Q: What is the target, and where is the site?

A: It is a RidA family protein from the Bacteroidota/Chlorobiota group. An antibody Fv is modelled against a patch of its helices and neighbouring loops. Nothing here is measured: structures and effects on binding all come from prediction.

Q: The target sequence is: MQRAAITDAKTIGPYSPAQQVGNFLFVSGQIGLNTLTGKLESQDIETETRQVLVNLMGILQSAGYDSSNVVSTNVYLKDINDFVKMNVVYAKYFQEGNYPTRATVQVAALPKDARIEISAIAYKSNKK

The starting Fv, numbered sequentially along each chain, is: VH: EVQLQQSGPELVKPGASVKISCKASGYTFTSYFLHWVKQSHGKSLEWVGYTVTKYGTTGYNQKFKSKATLTLDNSSRTAYMELRSLTSEDSAVYYCVREPISLSPDGFIYWGQGTTLTVSS VL: DIKMTQSPSSMYASLGERVTITCKASQGIFNFISWFQQKPGKSPKTLIYRASNLADGVPSRFSGSGSGQDYSLTISSLEYEDMGIYYCLQDAFHPMTFGAGTKLELK

Computed backbone of the complex, before any changes:
């Protein structure tokens, strides 16, 4: 099975933003870096979660996918007490009745002292 | 039929508080955010904040965090915005606005009729 | 905050004319944009959501397009009832932010 790296997005280390393997797209964990400044500028969990999801949507779109193609996510929170506020924002980006599978866990730390990181797997039949 | 019925016009003095209501009907109340939007002097629109009807949580625009308090009464399907320490700069039309919690086929922003607030001495 | 730069601020157009109004976001908003119309003394009505979807009851002469930072609302053939002020709204980021409006007047 052929694979192709998606190289359009900025990274902060030795990894691809995404890898396409057949009809699957594997998207690396995104943190809330502002796409204009490249910095983590969000002041609260709601704003930071929106930035993460916008960044994730940008990578999907650059590879010819959208949020309806996302079949699985992992959510990593610095503070599990942010779960409800995170959910409110997260839900906006996915279709009710067709949410991706998900795990949500608290972690000891995230890169750049981020509050949240989200990774995703997407699938699209007949991807060219 | 979707309806967002807001309370009537308010004329109040500086320094007072006012509580504006928004009663929702004709849709699944818990499937939508209710937002509040301020329209000043005919054109300038600003987002005040929102209430998540499903979870009862609120979020605010930082500019309004010390001015507004958003509350909800699920039993009456009514959202409230209280504005405190009123000044003439608070004079505006305030809208409650429905937004879907998730992407859905009928998920577009729906506007209430507006509530005019006039703050004068 | 995401700045929404809406153009033009006002315009005159004739019945049957094709009208285009644009909004430019200060960063990518990934089609999280709505367009709404407000007639004098009335509440806003949503025309287009998620960049290109027509809201219920809105005539098919209205359409939306764009991606990234650049979005447009088009009226294919202007009718008398289309007079009013048009706004864009982004909801990708909080705070939600609005264009300054485009006043559309008939010649």
């Amino acid at each position: 099975m052929q694979r192709a790296a998606i190289t359009d997005a900025k990274t902060i280390g030795p990894y691809s933003p995404a890898q396409q393997v057949g009809n699957f797209l594997f998207v690396s964990g995104q943190i809330g870096l502002n796409t204009l400044t490249g910095k983590l500028e969000s002041q609260d969990i709601e704003t930071e979660t929106r930035q993460v999801l916008v960044n994730l949507m940008g990578i999907l779109q650059s590879a010819g996918y959208d949020s309806s193609n996302v079949v699985s996510t992992n959510v990593y929170l610095k503070d599990i007490n942010d779960f409800v506020k995170m959910n409110v924002v997260y839900a906006k980006y996915f279709q009710e009745g067709n949410y991706p599978t998900r795990a949500t866990v608290q972690v000891a730390a995230l890169p750049k002292d981020a509050r949240i990181e989200i990774s995703a797997i997407a699938y699209k039949s007949n991807k060219k | 039929e979707v309806q967002l019925q807001q309370s009537g016009p308010e004329l109040v003095k500086p320094g007072a508080s006012v509580k504006i209501s928004c009663k929702a009907s004709g849709y699944t109340f818990t499937s939508y955010f209710l937002h509040w939007v301020k329209q000043s002097h005919g054109k300038s629109l600003e987002w005040v904040g929102y209430t998540v009807t499903k979870y009862g949580t609120t979020g605010y625009n930082q500019k309004f965090k010390s001015k507004a308090t958003l509350t909800l009464d699920n039993s009456s399907r009514t959202a409230y915005m209280e504005l405190r320490s009123l000044t003439s700069e608070d004079s505006a039309v305030y809208y409650c606005v429905r937004e879907p919690i998730s992407l859905s086929p009928d998920g577009f922003i729906y506007w209430g009729q507006g509530t005019t607030l006039t703050v004068s001495s | 905050d995401i700045k929404m730069t809406q153009s033009p601020s006002s315009m005159y157009a004739s019945l049957g004319e094709r009208v285009t109004i644009t909004c430019k976001a200060s960063q990518g908003i990934f089609n999280f944009i709505s367009w709404f119309q407000q007639k004098p003394g009335k509440s806003p009505k949503t025309l287009i959501y998620r960049a290109s979807n027509l809201a219920d009851g809105v005539p098919s002469r209205f359409s939306g397009s764009g991606s990234g930072q650049d979005y447009s609302l088009t009226i294919s053939s202007l009718e008398y009832e289309d007079m009013g002020i048009y706004y864009c709204l982004q909801d990708a980021f909080h705070p939600m932010t609005f264009g300054a409006g485009t006043k559309l007047e008939l010649k």

Heavy-chain Phe33 rests on target Val88, and light-chain Phe32 on target Lys92 and Tyr93. What happens to affinity with heavy-chain Phe33→Ile/light-chain Phe32→Val?

A: Predicted affinity falls, and the mutant has no reliable pose. The smaller side chains may cover less surface than the rings. The starting design remains the parent, the best so far.

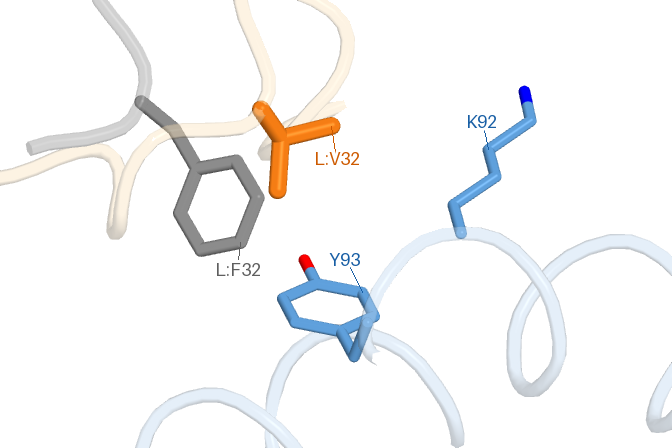
Light-chain Phe32→Val beside target Lys92 and Tyr93, with the old side chain gray, the new orange and the target blue. In every panel, a dashed line is a polar contact in that particular model; only those that persist from model to model count as bonds in the text.

Q: Heavy-chain Lys54 has no steady contact, while light-chain Phe93 lies against target Gln51 and Val54. Is binding preserved in heavy-chain Lys54→Arg/light-chain Phe93→Leu?

A: Preserved and improved, the model predicts. Leucine keeps both contacts and adds target Arg50, though light-chain Gln27 leaves target Leu36. The new arginine finds no steady partner, so a better leucine fit is the likelier cause. This becomes the parent.

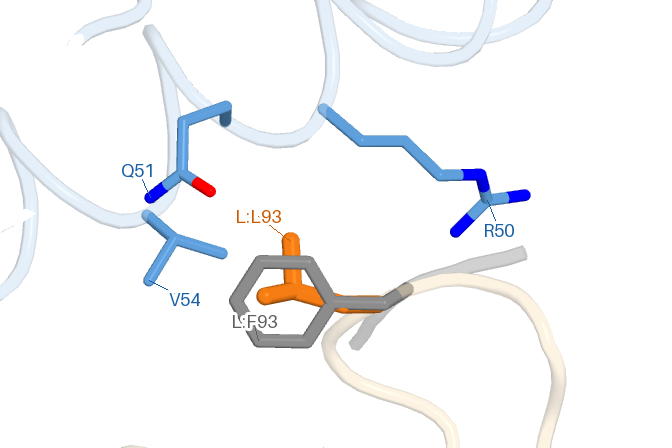
Light-chain Phe93→Leu beside target Arg50, Gln51 and Val54.

Q: Heavy-chain Thr57 grazes target Glu46, and heavy-chain Leu103 sits against target Phe94 and Gln95. Might heavy-chain Thr57→Trp/Leu103→Gln bind more poorly?

A: No; it should bind far better. Tryptophan spreads over target Val84, Lys85 and Val88. Glutamine keeps leucine's packing and hydrogen-bonds to the backbone of target Lys92, Tyr93 and Glu96. Heavy-chain Tyr50 also gains a hydrogen bond to target Arg50. Buried surface and satisfied polar groups may both contribute, and both swaps carry forward.

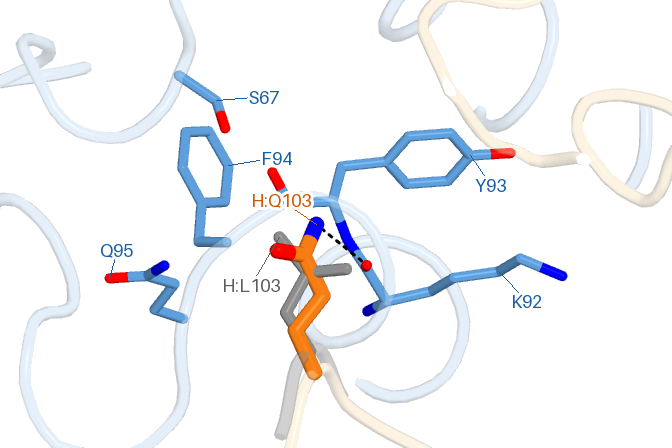
Heavy-chain Leu103→Gln beside target Lys92, Tyr93, Phe94 and Gln95.

Q: Heavy-chain Ser104 brushes target Glu96, and light-chain Ala92 hydrogen-bonds through its backbone to target Tyr93. Could heavy-chain Ser104→Lys/light-chain Ala92→Met boost binding?

A: No, predicted binding stays about level. Lysine meets target Glu96 and methionine reaches target Val54, but light-chain Phe30 and Leu93 each lose a contact, perhaps cancelling the gains. The parent stays.

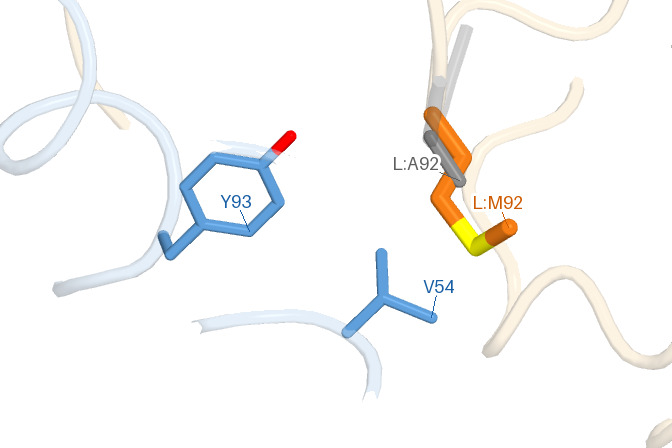
Light-chain Ala92→Met beside target Val54 and Tyr93.

Q: Heavy-chain Tyr50 hydrogen-bonds to target Arg50, and light-chain Phe32 covers target Lys92 and Tyr93. What does heavy-chain Tyr50→Asn/light-chain Phe32→Tyr do to affinity?

A: Computed affinity falls, so neither swap is kept. Asparagine, probably too short, loses the hydrogen bond. The new tyrosine holds only target Tyr93, and heavy-chain Trp57 slips off target Val88.

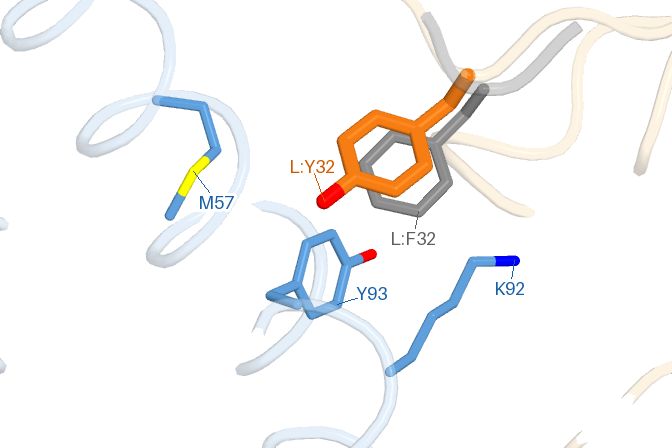
Light-chain Phe32→Tyr beside target Met57, Lys92 and Tyr93.

Q: Heavy-chain Tyr50 and light-chain Leu93 both touch target Arg50, the leucine also meeting target Gln51 and Val54. Does binding survive heavy-chain Tyr50→Arg/light-chain Leu93→Asn?

A: It is predicted to be reduced. The new arginine forms a salt bridge with target Glu46 but sits near the like charge of target Arg50, which asparagine alone of its three partners retains. Repulsion and lost packing may outweigh the bridge. The parent stays.

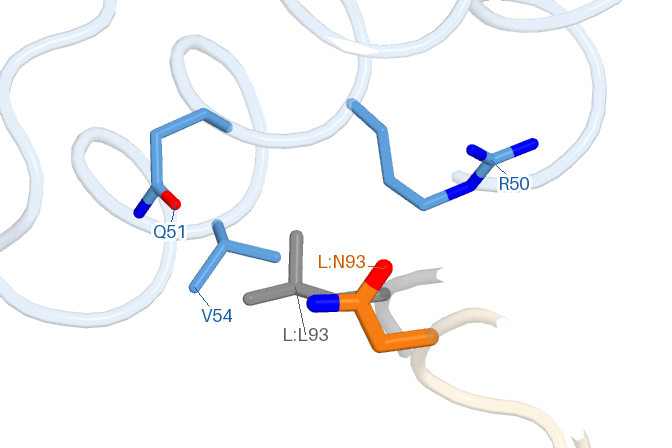
Light-chain Leu93→Asn beside target Arg50, Gln51 and Val54.

Q: Light-chain Ala92 bonds to target Tyr93, next to light-chain Leu93 on the target's Arg50 helix. Might light-chain Ala92→Gly/Leu93→Ala bind more poorly?

A: Yes, far poorer binding is expected, with no dependable pose. Alanine removes most of leucine's packing surface, and glycine may loosen the loop. Both are dropped.

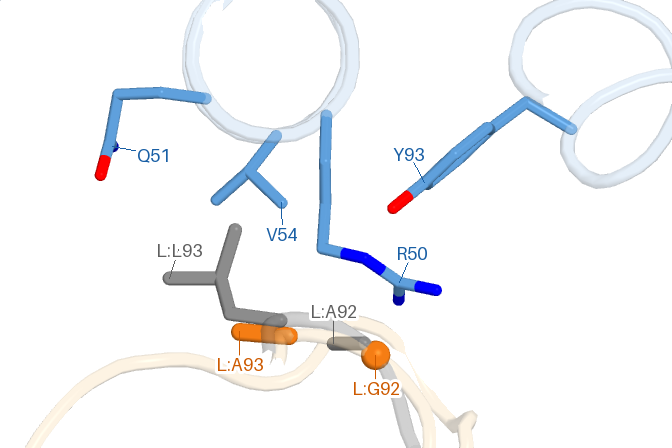
Light-chain Ala92→Gly/Leu93→Ala beside target Arg50, Gln51, Val54 and Tyr93.

Q: Light-chain Asp91 makes a salt bridge and a backbone hydrogen bond with target Lys92, while light-chain Ala92 bonds to target Tyr93. Could light-chain Asp91→Leu/Ala92→Tyr strengthen binding?

A: No, it likely weakens binding greatly, and the model settles on no pose. Leucine cannot pair with a charge, and tyrosine may crowd the helix. The parent stays.

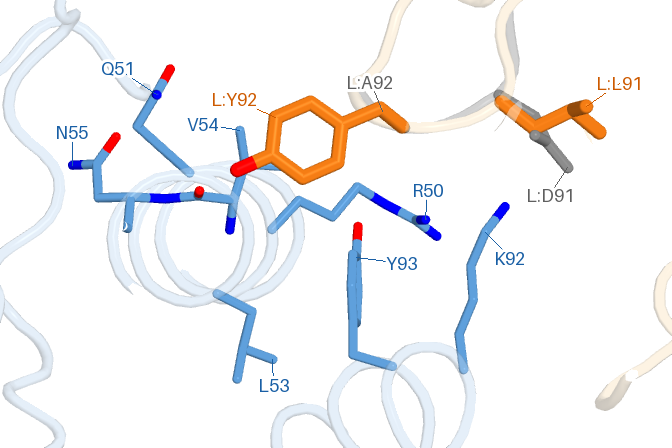
Light-chain Asp91→Leu/Ala92→Tyr, laid onto the parent's pose, near target Arg50, Val54, Lys92 and Tyr93.

Q: Heavy-chain Tyr50 bonds to target Arg50, and light-chain Asp91 pairs with target Lys92. How does affinity respond to heavy-chain Tyr50→Leu/light-chain Asp91→Met?

A: Predicted affinity falls steeply. Neither new residue holds a steady contact, the pose shifts, and heavy-chain Gln103 loses its backbone bond to target Glu96. These charged target residues seem to need polar partners. Neither swap is kept.

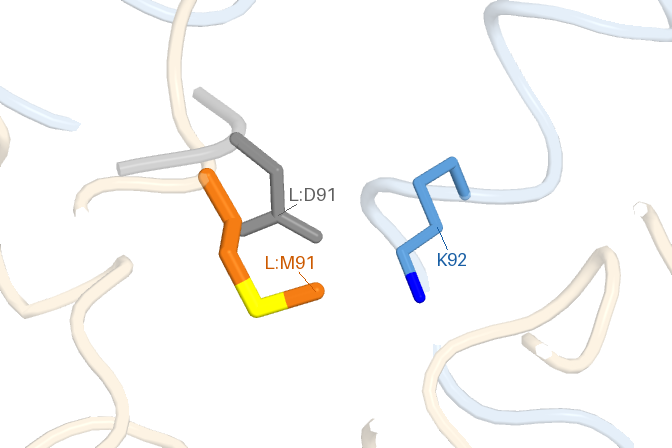
Light-chain Asp91→Met beside target Lys92.

Q: Heavy-chain Thr58 has no steady contact, and heavy-chain Ile101 bonds backbone to backbone with target Lys92. Is binding preserved in heavy-chain Thr58→Ala/Ile101→Val?

A: Preserved and improved, according to the prediction. Valine keeps the backbone bond and alanine stays off the target, so the contacts don't explain the gain. This mutant becomes the parent.

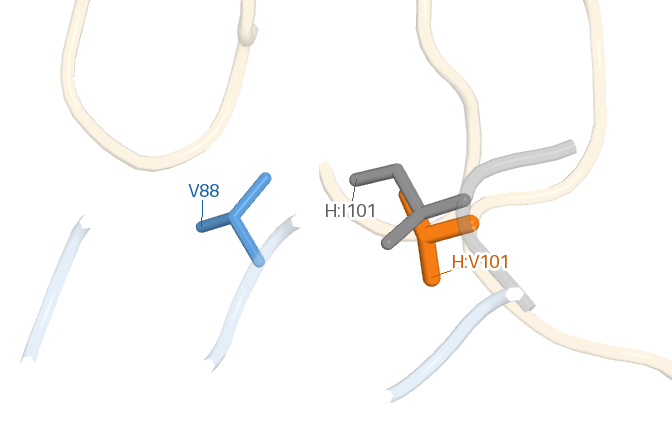
Heavy-chain Ile101→Val near target Val88.

Q: Heavy-chain Trp57 now hydrogen-bonds to target Glu46 and covers target Val84, Lys85 and Val88; light-chain Phe32 lies on target Lys92 and Tyr93. Might heavy-chain Trp57→Phe/light-chain Phe32→Trp bind more poorly?

A: Yes, poorer binding is expected. Phenylalanine, smaller and lacking a ring NH, keeps only target Lys85 and Val88, and several hydrogen bonds nearby go. The light-chain tryptophan retains both partners, which suggests the heavy-chain swap costs more. The parent stays.

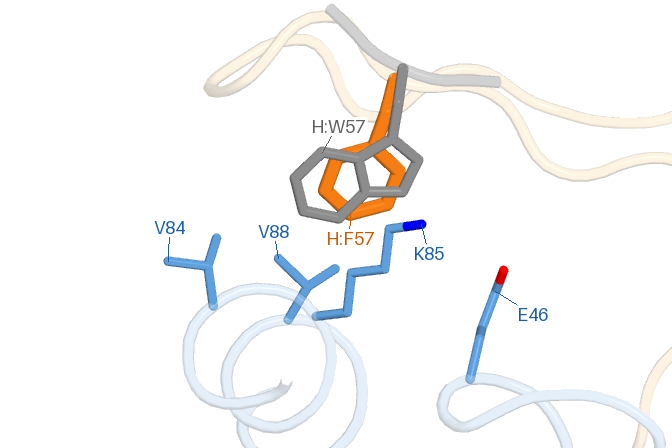
Heavy-chain Trp57→Phe beside target Glu46, Val84, Lys85 and Val88.

Q: Heavy-chain Tyr50 now bonds to target Glu46 and Arg50, and light-chain Leu93 meets target Arg50, Gln51 and Val54. Could heavy-chain Tyr50→Pro/light-chain Leu93→Thr boost binding?

A: No, predicted binding drops sharply, leaving no trustworthy pose. Proline cannot replace the hydroxyl and may distort the strand, while threonine offers less nonpolar surface. Both are discarded.

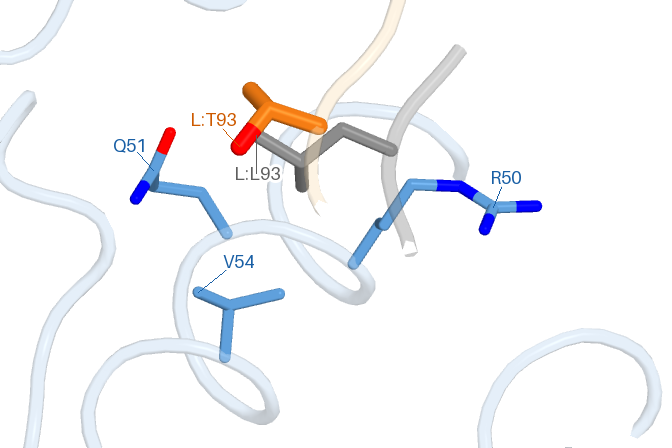
Light-chain Leu93→Thr beside target Arg50, Gln51 and Val54.

Q: Light-chain Phe32 touches target Lys92 and Tyr93, and light-chain Ala92 bonds to that same tyrosine. What happens to affinity with light-chain Phe32→Pro/Ala92→Leu?

A: Modelled affinity falls heavily. Leucine adds contacts with target Arg50 and Val54, but proline loses its hold, and heavy-chain Tyr50, Trp57 and Ser102 each lose a hydrogen bond. Removing the ring plausibly unsettles the wider interface. The parent stays.

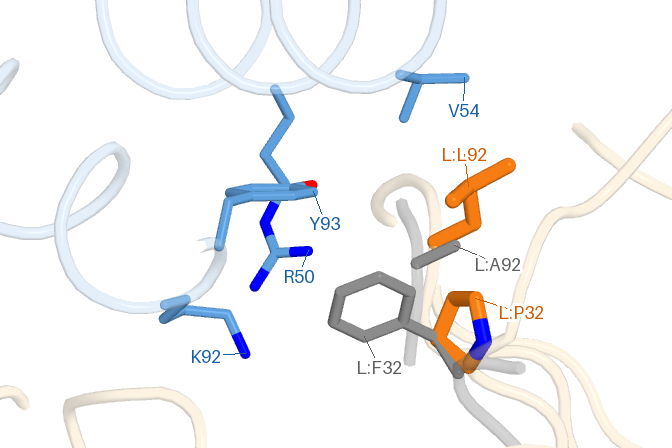
Light-chain Phe32→Pro/Ala92→Leu beside target Arg50, Val54, Lys92 and Tyr93.

Q: Heavy-chain Trp57 spans target Glu46 and the Val88 helix, and heavy-chain Gln103 bonds to the backbone of target Lys92, Phe94 and Glu96. Is binding preserved in heavy-chain Trp57→Arg/Gln103→Val?

A: No, it is predicted to be much reduced. Arginine forms salt bridges with target Asp44 and Glu46 but leaves the helix, and valine only skims the loop. The bridges apparently cannot repay the lost packing and hydrogen bonds, and neither swap is kept.

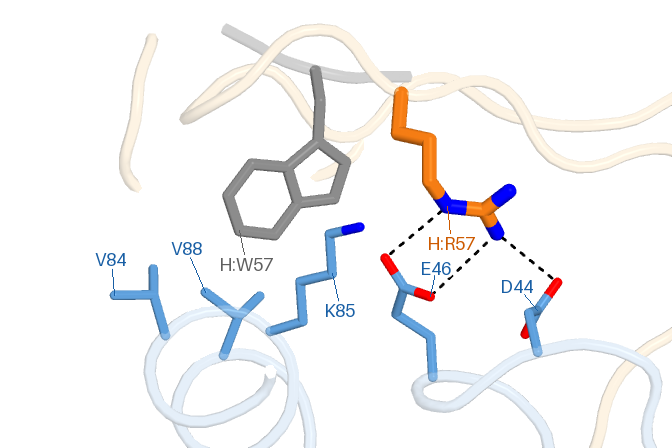
Heavy-chain Trp57→Arg near target Asp44, Glu46, Val84, Lys85 and Val88.

Q: Light-chain Phe30 lies across target Val54, Met57, Gly58 and Gln61, and light-chain His94 packs against and hydrogen-bonds to target Arg50. Might light-chain Phe30→Asn/His94→Tyr bind more poorly?

A: Yes, much poorer binding is expected, and the pose is uncertain. Asparagine probably suits that largely nonpolar patch poorly, and tyrosine may be too long to replace histidine. The parent stays.

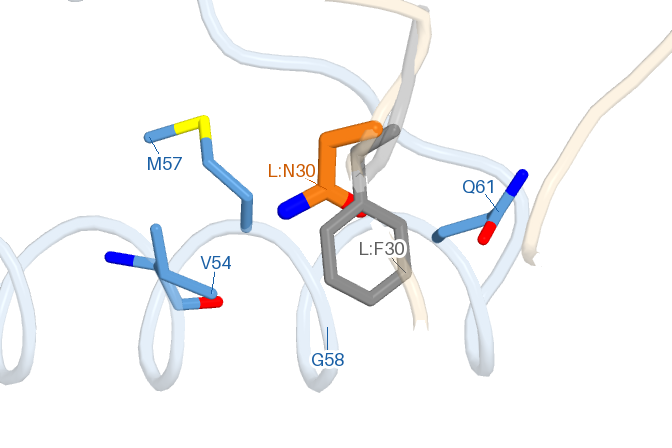
Light-chain Phe30→Asn, laid onto the parent's pose, beside target Val54, Met57, Gly58 and Gln61.

Q: Which design comes out best overall?

A: The one carrying heavy-chain Lys54→Arg/Thr57→Trp/Thr58→Ala/Ile101→Val/Leu103→Gln and light-chain Phe93→Leu. It is predicted to bind far better than the start, with a confidently modelled interface.

Its sequence is: VH: EVQLQQSGPELVKPGASVKISCKASGYTFTSYFLHWVKQSHGKSLEWVGYTVTRYGWAGYNQKFKSKATLTLDNSSRTAYMELRSLTSEDSAVYYCVREPVSQSPDGFIYWGQGTTLTVSS VL: DIKMTQSPSSMYASLGERVTITCKASQGIFNFISWFQQKPGKSPKTLIYRASNLADGVPSRFSGSGSGQDYSLTISSLEYEDMGIYYCLQDALHPMTFGAGTKLELK

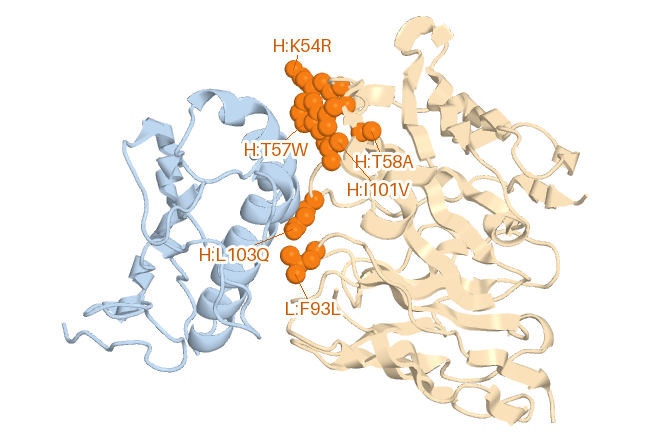
The final complex, with the target pale blue, the binder pale orange and the changed side chains as orange spheres.

Q: What does this target want from a binder?

A: The swaps came in pairs, so single positions are inferences. The predictions favor nonpolar cover on the helices: heavy-chain Trp57, Phe33 and Tyr55 around target Val88, light-chain Phe30 and Leu93 around target Val54, and light-chain Phe32 on target Lys92 and Tyr93.

They also favor well-placed polar partners: light-chain Asp91 and heavy-chain Glu99 for target Lys92, heavy-chain Tyr50 and light-chain His94 for target Arg50, and heavy-chain Gln103 for the backbone from target Lys92 to Glu96. Alanine suffices at light-chain 92.

They disfavor small or polar replacements for the packing residues, prolines at contact positions, nonpolar replacements for the polar partners, and salt bridges gained at the cost of packing or beside a like charge.